The target is a response regulatory domain-containing protein.

Target sequence: MPIPAFLVEDSAVIRKNLIPTLAELAGVSVIAFAEGQADALEWLRSHDGQWQLVIVDLFLKEGSGLGIIAECKQKRPLAPVVVLTNYATADMRRRCLELGADAFFDKSSQLEEFFSYCEQHFVN

Starting nanobody binder, numbered sequentially rather than by an antibody scheme: QVQLQESGGGLVQAGGSLRLSCAASGSVVSISIITWYRQAPGKQREWVATMSRRGNVGYASSVEGRFTLSRDNAKNTVYLQMNSLKPEDTAVYYCNLLIRGRSYWGQGTQVTVSS

Modelled complex:
């Protein structure tokens, strides 16, 4: 059973690589995406009950992934929020985990750990 | 305790082929996930391909149809077959093996594709 996910990622190249790979490797179906915080929060609020996972980049052309983490965990604390970002400093990891992010991965060096996490947590 | 050695890189003309190998040695038990990354000069490291525990393979769109990831469990070796090479494929290629929840990295092998 594929897990419906929402993706916040402003790079079309990254989305083109990531969306089919999540379906193929981890049974995660990206049902919608946004490129910025405002559009992401609007979609998530208006489609409550239709998504079970949020995958979020921290640095977006508009807004910040930190704000998305905070709202998702406030409104649906049991729904996993996974950070996937190129800006994976120790400080940013700490901040995301304090906001309630369930996992944090660096796009340039931890994609294998990200795919493994998704496979282990979402494939039944 | 696990060490990875990439090999098979080199200089090749556009349109040519290379096969990269990543051999694991030391205390190797089952390899669960195999990933190749590459890094061109002055650019961030980018994902190339991943084979999952179930053997399914995802490829970056820039290499799909040209690159093939495979493994030989008896030799604890993984391969990246690279066909129809383009100058844009010029990079240092790194293998990453996930073994019992731990990531192991090779030191990298240079691939240079001349136009």

All structures and binding outcomes here are computed predictions, untested by experiment.

## Design 1: I31E

I31E is expected to improve binding greatly. Neither isoleucine nor glutamate at this CDR1 position makes a lasting contact with the target, so the effect is presumably indirect. Elsewhere, binder L98 settles against target E112 and E113, while binder R45 and S52 lose their packing against target S108 and L25, respectively, and binder R53 loses its hydrogen bond to target S116. These shifts do not readily explain so large a gain. This design becomes the incumbent, the best so far and the base for further mutations.

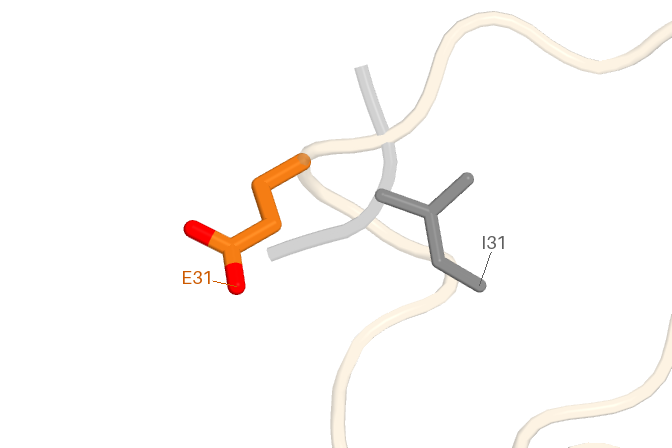
Close-up of I31E, with the old side chain gray and the new one orange; target residues, blue in other close-ups, are too distant to appear. These views use one predicted model apiece and draw its polar contacts as dashes; the text counts only contacts that most of the models share.

## Design 2: T50V+S52V+G58Y

Following T50V+S52V+G58Y, predicted binding is sharply reduced. In the incumbent's CDR2, T50 rests against target L25 and F115, S52 grazes target L25, and G58 grazes target T21 and L25. More hydrophobic side chains might seem to suit this patch, yet the variant cannot be placed reliably on the target. Lost hydroxyls or crowding by the tyrosine could be responsible.

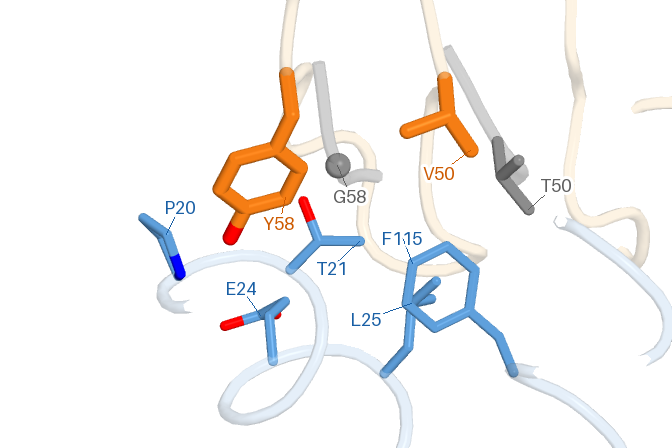
G58Y and T50V, shown with target P20, T21, E24, L25 and F115.

## Design 3: T35E

The predicted effect of T35E on target engagement is a large loss. T35, in the binder's CDR1, lies just within reach of target E112. The variant has no dependable bound model, but a plausible inference is that the longer, negatively charged glutamate repels that carboxylate.

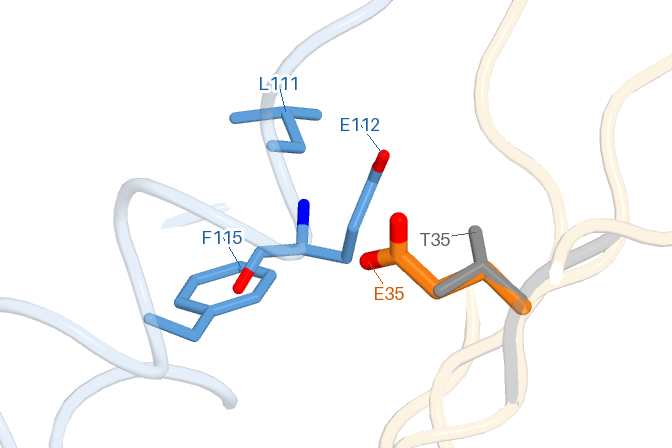
T35E laid onto the incumbent's pose, with target L111, E112 and F115.

## Design 4: S103Y

Given S103Y, modelled binding drops steeply. The hydroxyl of S103, in the binder's CDR3, hydrogen-bonds to target E112. Tyrosine also has a hydroxyl, but carries it beyond a large ring that probably cannot fit the same arrangement. Its own contacts are unknown, because the variant's position on the target is uncertain.

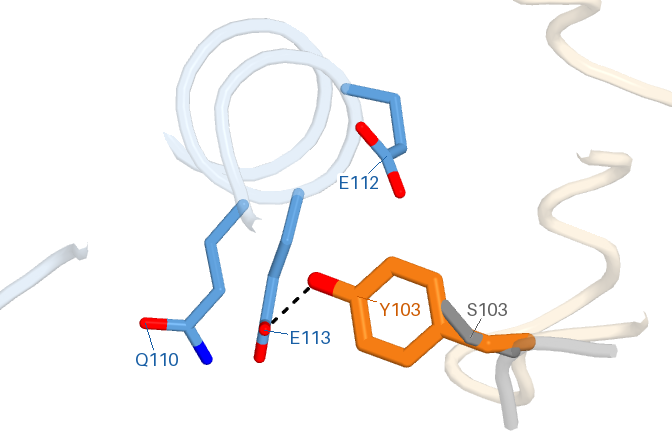
S103Y beside target Q110, E112 and E113.

## Design 5: T50V

The T50V variant, modelled with the target, appears to be a much weaker binder. It finds no convincing bound orientation, so this part of design 2 is harmful even alone. Valine has nearly the shape of threonine and could in principle cover target L25 and F115 equally well. The threonine hydroxyl may therefore matter, perhaps for the binder's own structure, since it shows no hydrogen bond to the target.

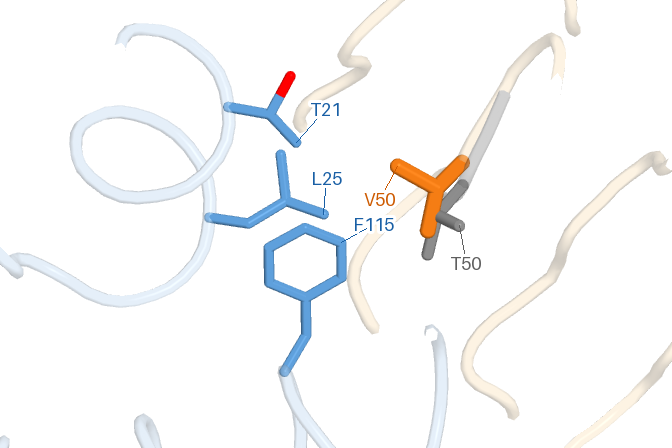
T50V with target T21, L25 and F115.

## Design 6: R53Y+N56Y+S103A

Relative to the incumbent, R53Y+N56Y+S103A greatly weakens the predicted association. Beforehand, binder R53 in CDR2 skims target S116, E119 and Q120, binder N56 lies against target E24, and binder S103 hydrogen-bonds to target E112. Afterwards, no trustworthy complex emerges. Removing a positive charge and a hydrogen bond from beside an acidic surface may be costly, though the mutations cannot be judged separately.

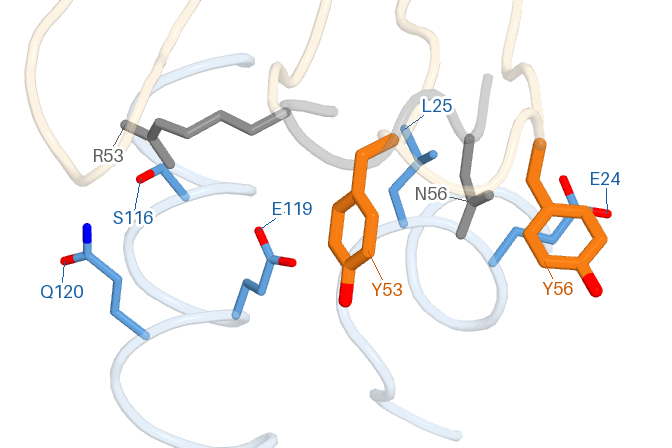
N56Y and R53Y near target E24, L25, S116, E119 and Q120.

## Design 7: R54H+Y59R+S103T

R54H+Y59R+S103T is expected to improve binding. At binder position 103, a hydrogen bond to target E112 gives way to packing against target E112 and E113, plausibly helped by threonine's extra methyl group. In CDR2, H54 brushes target E119 where R54 had no stable contact, and position 59 stays in marginal contact with target T21. Binder T50 loses its packing against target F115. No single mutation can be credited, and all three pass into the new incumbent alongside I31E.

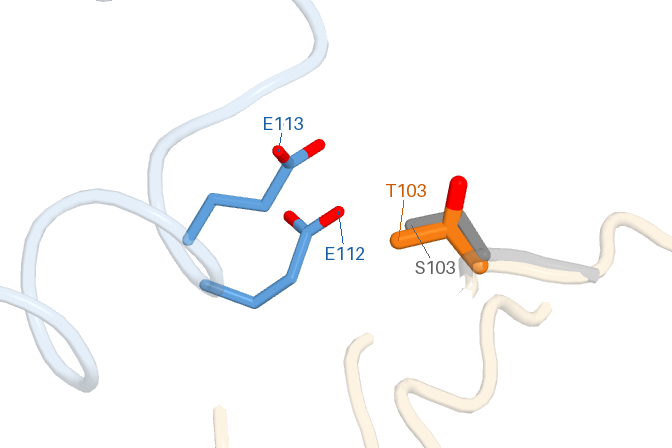
S103T next to target E112 and E113.

## Design 8: I33L

Following I33L, computed binding is much reduced. I33, in the binder's CDR1, makes only glancing contact with target E112 and S116. Leucine sits more firmly against target E112, but binder L98 loses its packing against target E113. Moving the side chain's branch point may disturb the neighbouring CDR3, although these modest changes hardly account for the size of the loss.

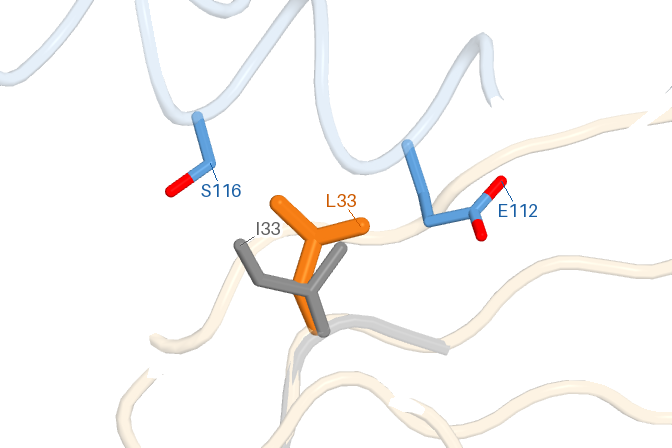
I33L with target E112 and S116.

## Design 9: I33F+T35P+N96V

The effect of I33F+T35P+N96V is a severe fall in predicted target engagement. All three original binder residues approach target E112: I33 and T35 lightly, and N96, in CDR3, through packing and a hydrogen bond. Valine's side chain cannot make that bond, proline may distort the strand, and phenylalanine adds bulk. Any of these could explain why the variant has no well-defined placement.

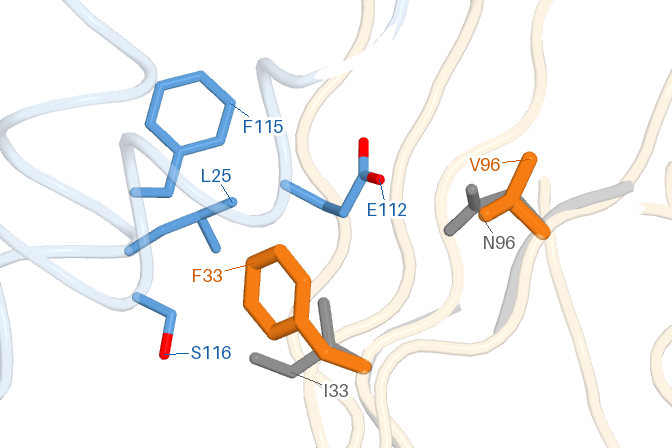
I33F and N96V overlaid on the incumbent's pose, with target L25, E112, F115 and S116.

## Design 10: T50Y+R53S+T103Y

With T50Y+R53S+T103Y, predicted binding drops far below the incumbent's. Binder T50 had been nestled against target L25, binder T103 against target E112 and E113, and binder R53 loosely near target E119. The new contacts cannot be established. Large rings may overfill both threonine sites, in keeping with design 4 for position 103, while serine removes a potentially useful positive charge.

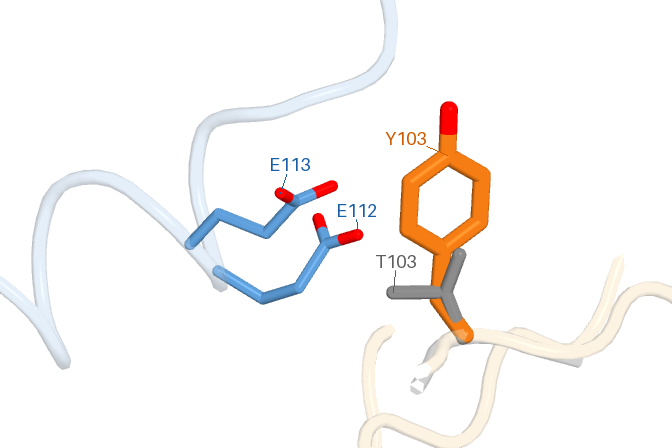
T103Y placed on the incumbent's pose beside target E112 and E113.

## Design 11: I33L+S52R+G58Y

Modelled in complex with the target, I33L+S52R+G58Y seems a far weaker binder. The small binder residues S52 and G58 sit at the edge of target L25, where arginine and tyrosine may lack room. However, the bound geometry is too uncertain to check, and I33L already harms this incumbent on its own.

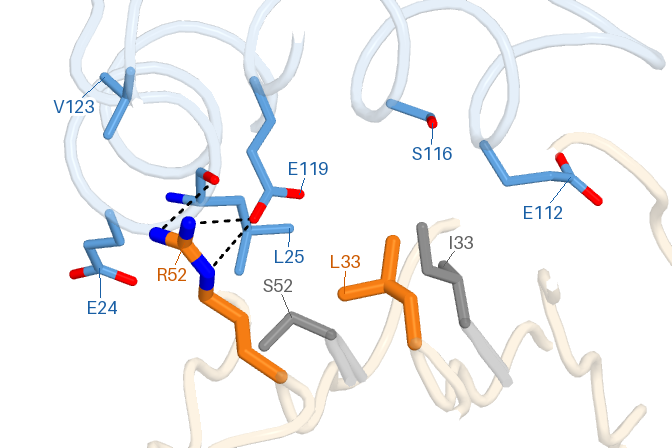
S52R and I33L among target E24, L25, E112, S116, E119 and V123.

## Design 12: V57T

Compared with the incumbent, V57T leaves the predicted association about the same. Valine and threonine at this CDR2 position both make only faint contact with target E24 and L25. Exchanging a methyl for a hydroxyl probably matters little at so peripheral a site, unlike the reverse exchange at binder position 50. The mutation is not kept.

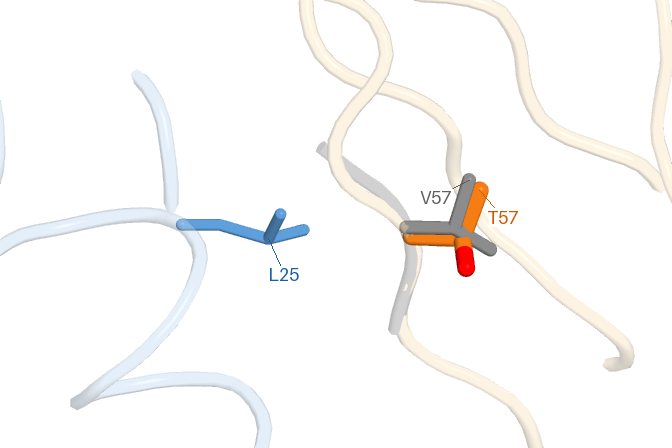
V57T alongside target L25.

## Design 13: I33L+G101S+T103S

I33L+G101S+T103S is expected to weaken binding. Binder L33 presses against target E112 and S116, which isoleucine only grazed. In CDR3, S103 trades threonine's packing for a hydrogen bond to target E112, and position 101 still has no persistent contact.

Binder T50 regains target F115, and binder R53 forms a hydrogen bond to target S116 and a salt bridge to target E119. Meanwhile, binder framework residue Y37 loses its packing against target S108 and S109 and its hydrogen bond to the backbone of target Q110. New contacts evidently do not guarantee a better design, and the incumbent stays.

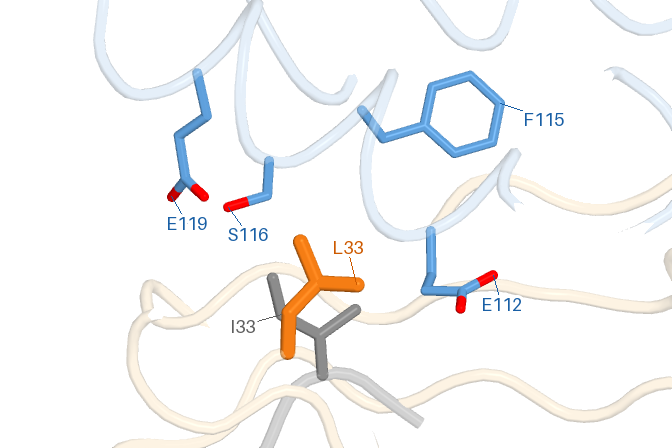
I33L facing target E112, F115, S116 and E119.

## Design 14: R59Y

Following R59Y, predicted binding is greatly diminished. The mutation restores the original CDR2 tyrosine, yet the variant cannot be positioned with any certainty. Binder R59 only brushes target T21, as Y59 did earlier, so direct contacts do not explain the result.

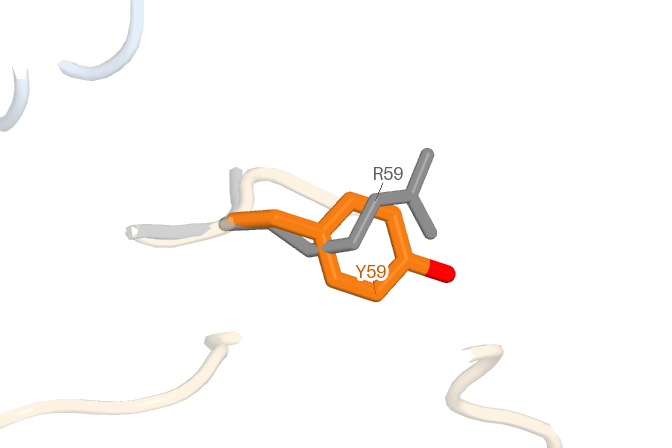
R59Y laid onto the incumbent's pose, with no target residue near enough to draw.

## Design 15: S52V+G58S+L98F

The computed effect of S52V+G58S+L98F on target engagement is a large reduction. In the incumbent, CDR3 residue L98 lies along target E112 and E113, while binder S52 and G58 just reach target L25. Every replacement is larger, so crowding is a reasonable guess, but there is no reliable complex in which to locate it.

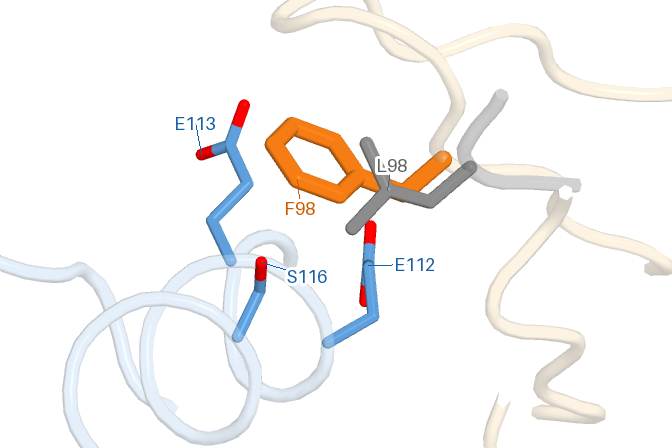
L98F with target E112, E113 and S116.

## Design 16: T50Y+L98Q+T103Y

Given T50Y+L98Q+T103Y, modelled binding falls heavily. Binder L98 and T103 both lean on target E112 and E113 in the incumbent, and binder T50 on target L25. The variant has no clear binding mode. It shares both tyrosines with design 10, which again suggests excess bulk and leaves the effect of the polar glutamine unresolved.

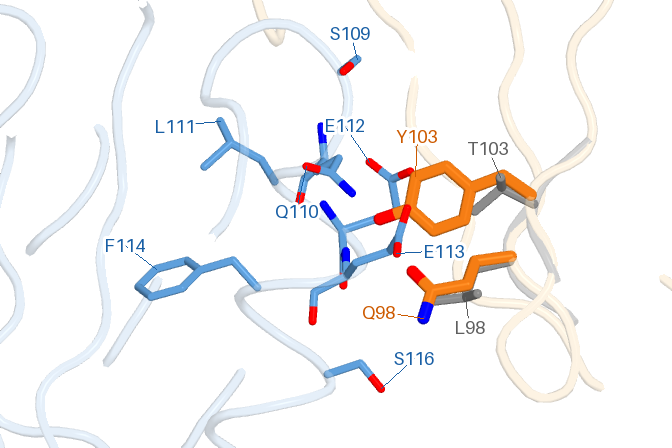
L98Q and T103Y superimposed on the incumbent's pose, with target S109 through F114 and S116.

## Design 17: N96T

The N96T variant, modelled with the target, seems about as good a binder as the incumbent. Threonine keeps asparagine's hydrogen bond to target E112 but not its packing. Binder T35 and Y37 now close against that glutamate, and binder Q44 hydrogen-bonds to target N86, while binder T103 loses its packing against target E112 and E113. Another small polar residue apparently serves at position 96, but N96T is not carried forward.

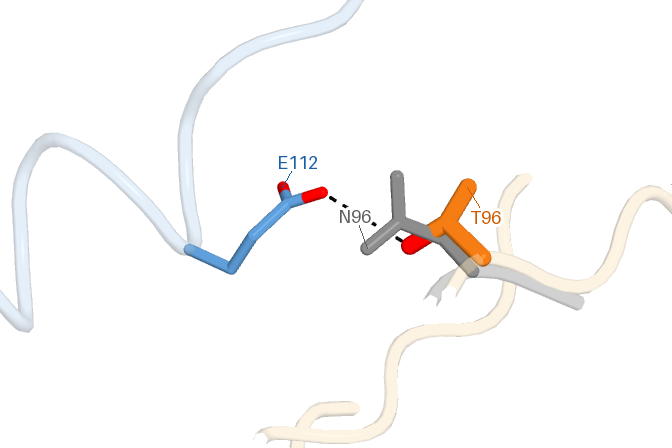
N96T beside target E112.

## Design 18: I33L+H54R+R59Y

Relative to the incumbent, I33L+H54R+R59Y strengthens the predicted association. Binder L33 fits against target E112, F115 and S116, replacing isoleucine's light contacts and reaching an aromatic ring that suits leucine. Binder R54 rests on target V123, whereas H54 brushed target E119, and binder position 59 still grazes target T21. Binder T50 recovers target F115, and binder R53 hydrogen-bonds to target S116 and makes a backbone hydrogen bond with target E119. As in design 13, binder Y37 lets go of target S108, S109 and Q110.

I33L and R59Y are each very damaging alone in the same incumbent, so their effects depend on context. Restoring R54 may help CDR1 and CDR2 seat together, but H54R is not tested alone. This design becomes the incumbent.

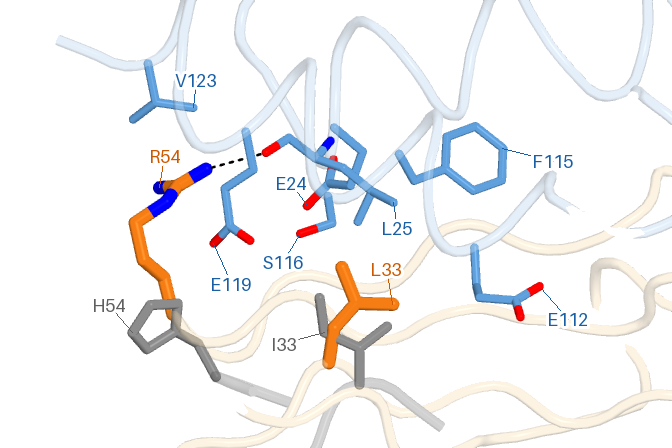
I33L and H54R with target E24, L25, E112, F115, S116, E119 and V123.

## Design 19: L33M+R53F+N96D

L33M+R53F+N96D is expected to weaken binding severely. No credible bound arrangement remains, so the reasons must be inferred from the incumbent. Phenylalanine cannot reproduce binder R53's salt bridge to target E119 or its hydrogen bond to target S116. Aspartate brings a negative charge to where binder N96 meets target E112, and flexible methionine may fit less neatly than leucine against target F115. None of these mutations is kept.

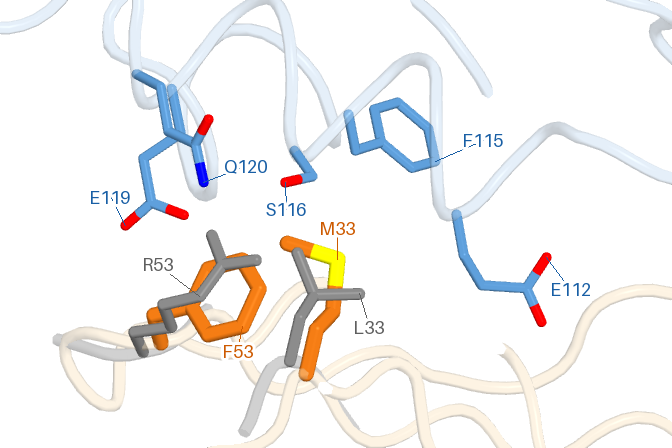
L33M and R53F near target E112, F115, S116, E119 and Q120.

## The final design

Design 18 is the best overall and is predicted to bind far better than the starting nanobody, with a confidently modelled interface. Because binder positions 54 and 59 have returned to their original residues, its net change is I31E+I33L+S103T.

Final sequence: QVQLQESGGGLVQAGGSLRLSCAASGSVVSESLITWYRQAPGKQREWVATMSRRGNVGYASSVEGRFTLSRDNAKNTVYLQMNSLKPEDTAVYYCNLLIRGRTYWGQGTQVTVSS

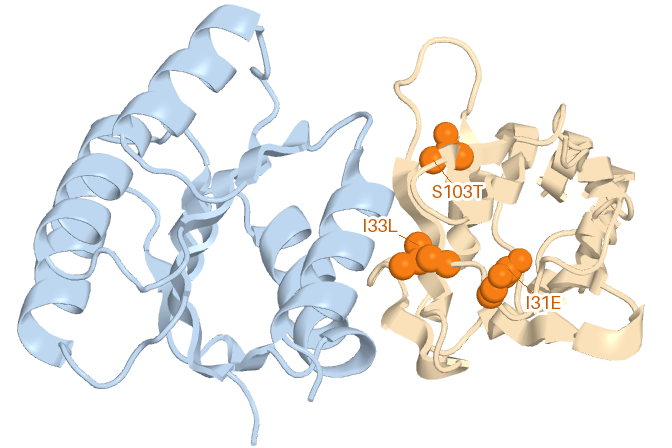
The whole final complex, with the target pale blue, the binder pale orange and the side chains that differ from the start as orange spheres.

## What this target wants

The predictions favor uncharged binder residues around target E112 and E113. Binder Y37 hydrogen-bonds to target E112, while binder L33, N96, L98 and T103 gather around it. Small polar side chains suit binder positions 96 (asparagine or threonine) and 103 (threonine or serine). Farther along the same helix, the favored design pairs binder R53 with target S116 and E119, and binder R54 with target V123.

The hydrophobic target residues L25, L111 and F115 are covered between them by binder L33, W47 and T50. Threonine is preferred at position 50, and leucine at 33 is favored only in the design that also restores R54 and Y59. Polar contacts complete the interface: binder N56 with target E24, binder S61 with target K16 and N17, and binder R45 with the backbone of target S108. The framework residues Y37, R45, W47 and S61 are never mutated, so their importance is inferred from the model alone. Glutamate is strongly favored over isoleucine at binder position 31, despite making no steady contact.

The predictions argue directly against glutamate at binder position 35, valine at 50 and tyrosine at 103. With less certainty, since these mutations come only in groups, they also discourage enlarging binder positions 52 and 58, replacing R53 or L98, and placing an acid at 96 beside target E112.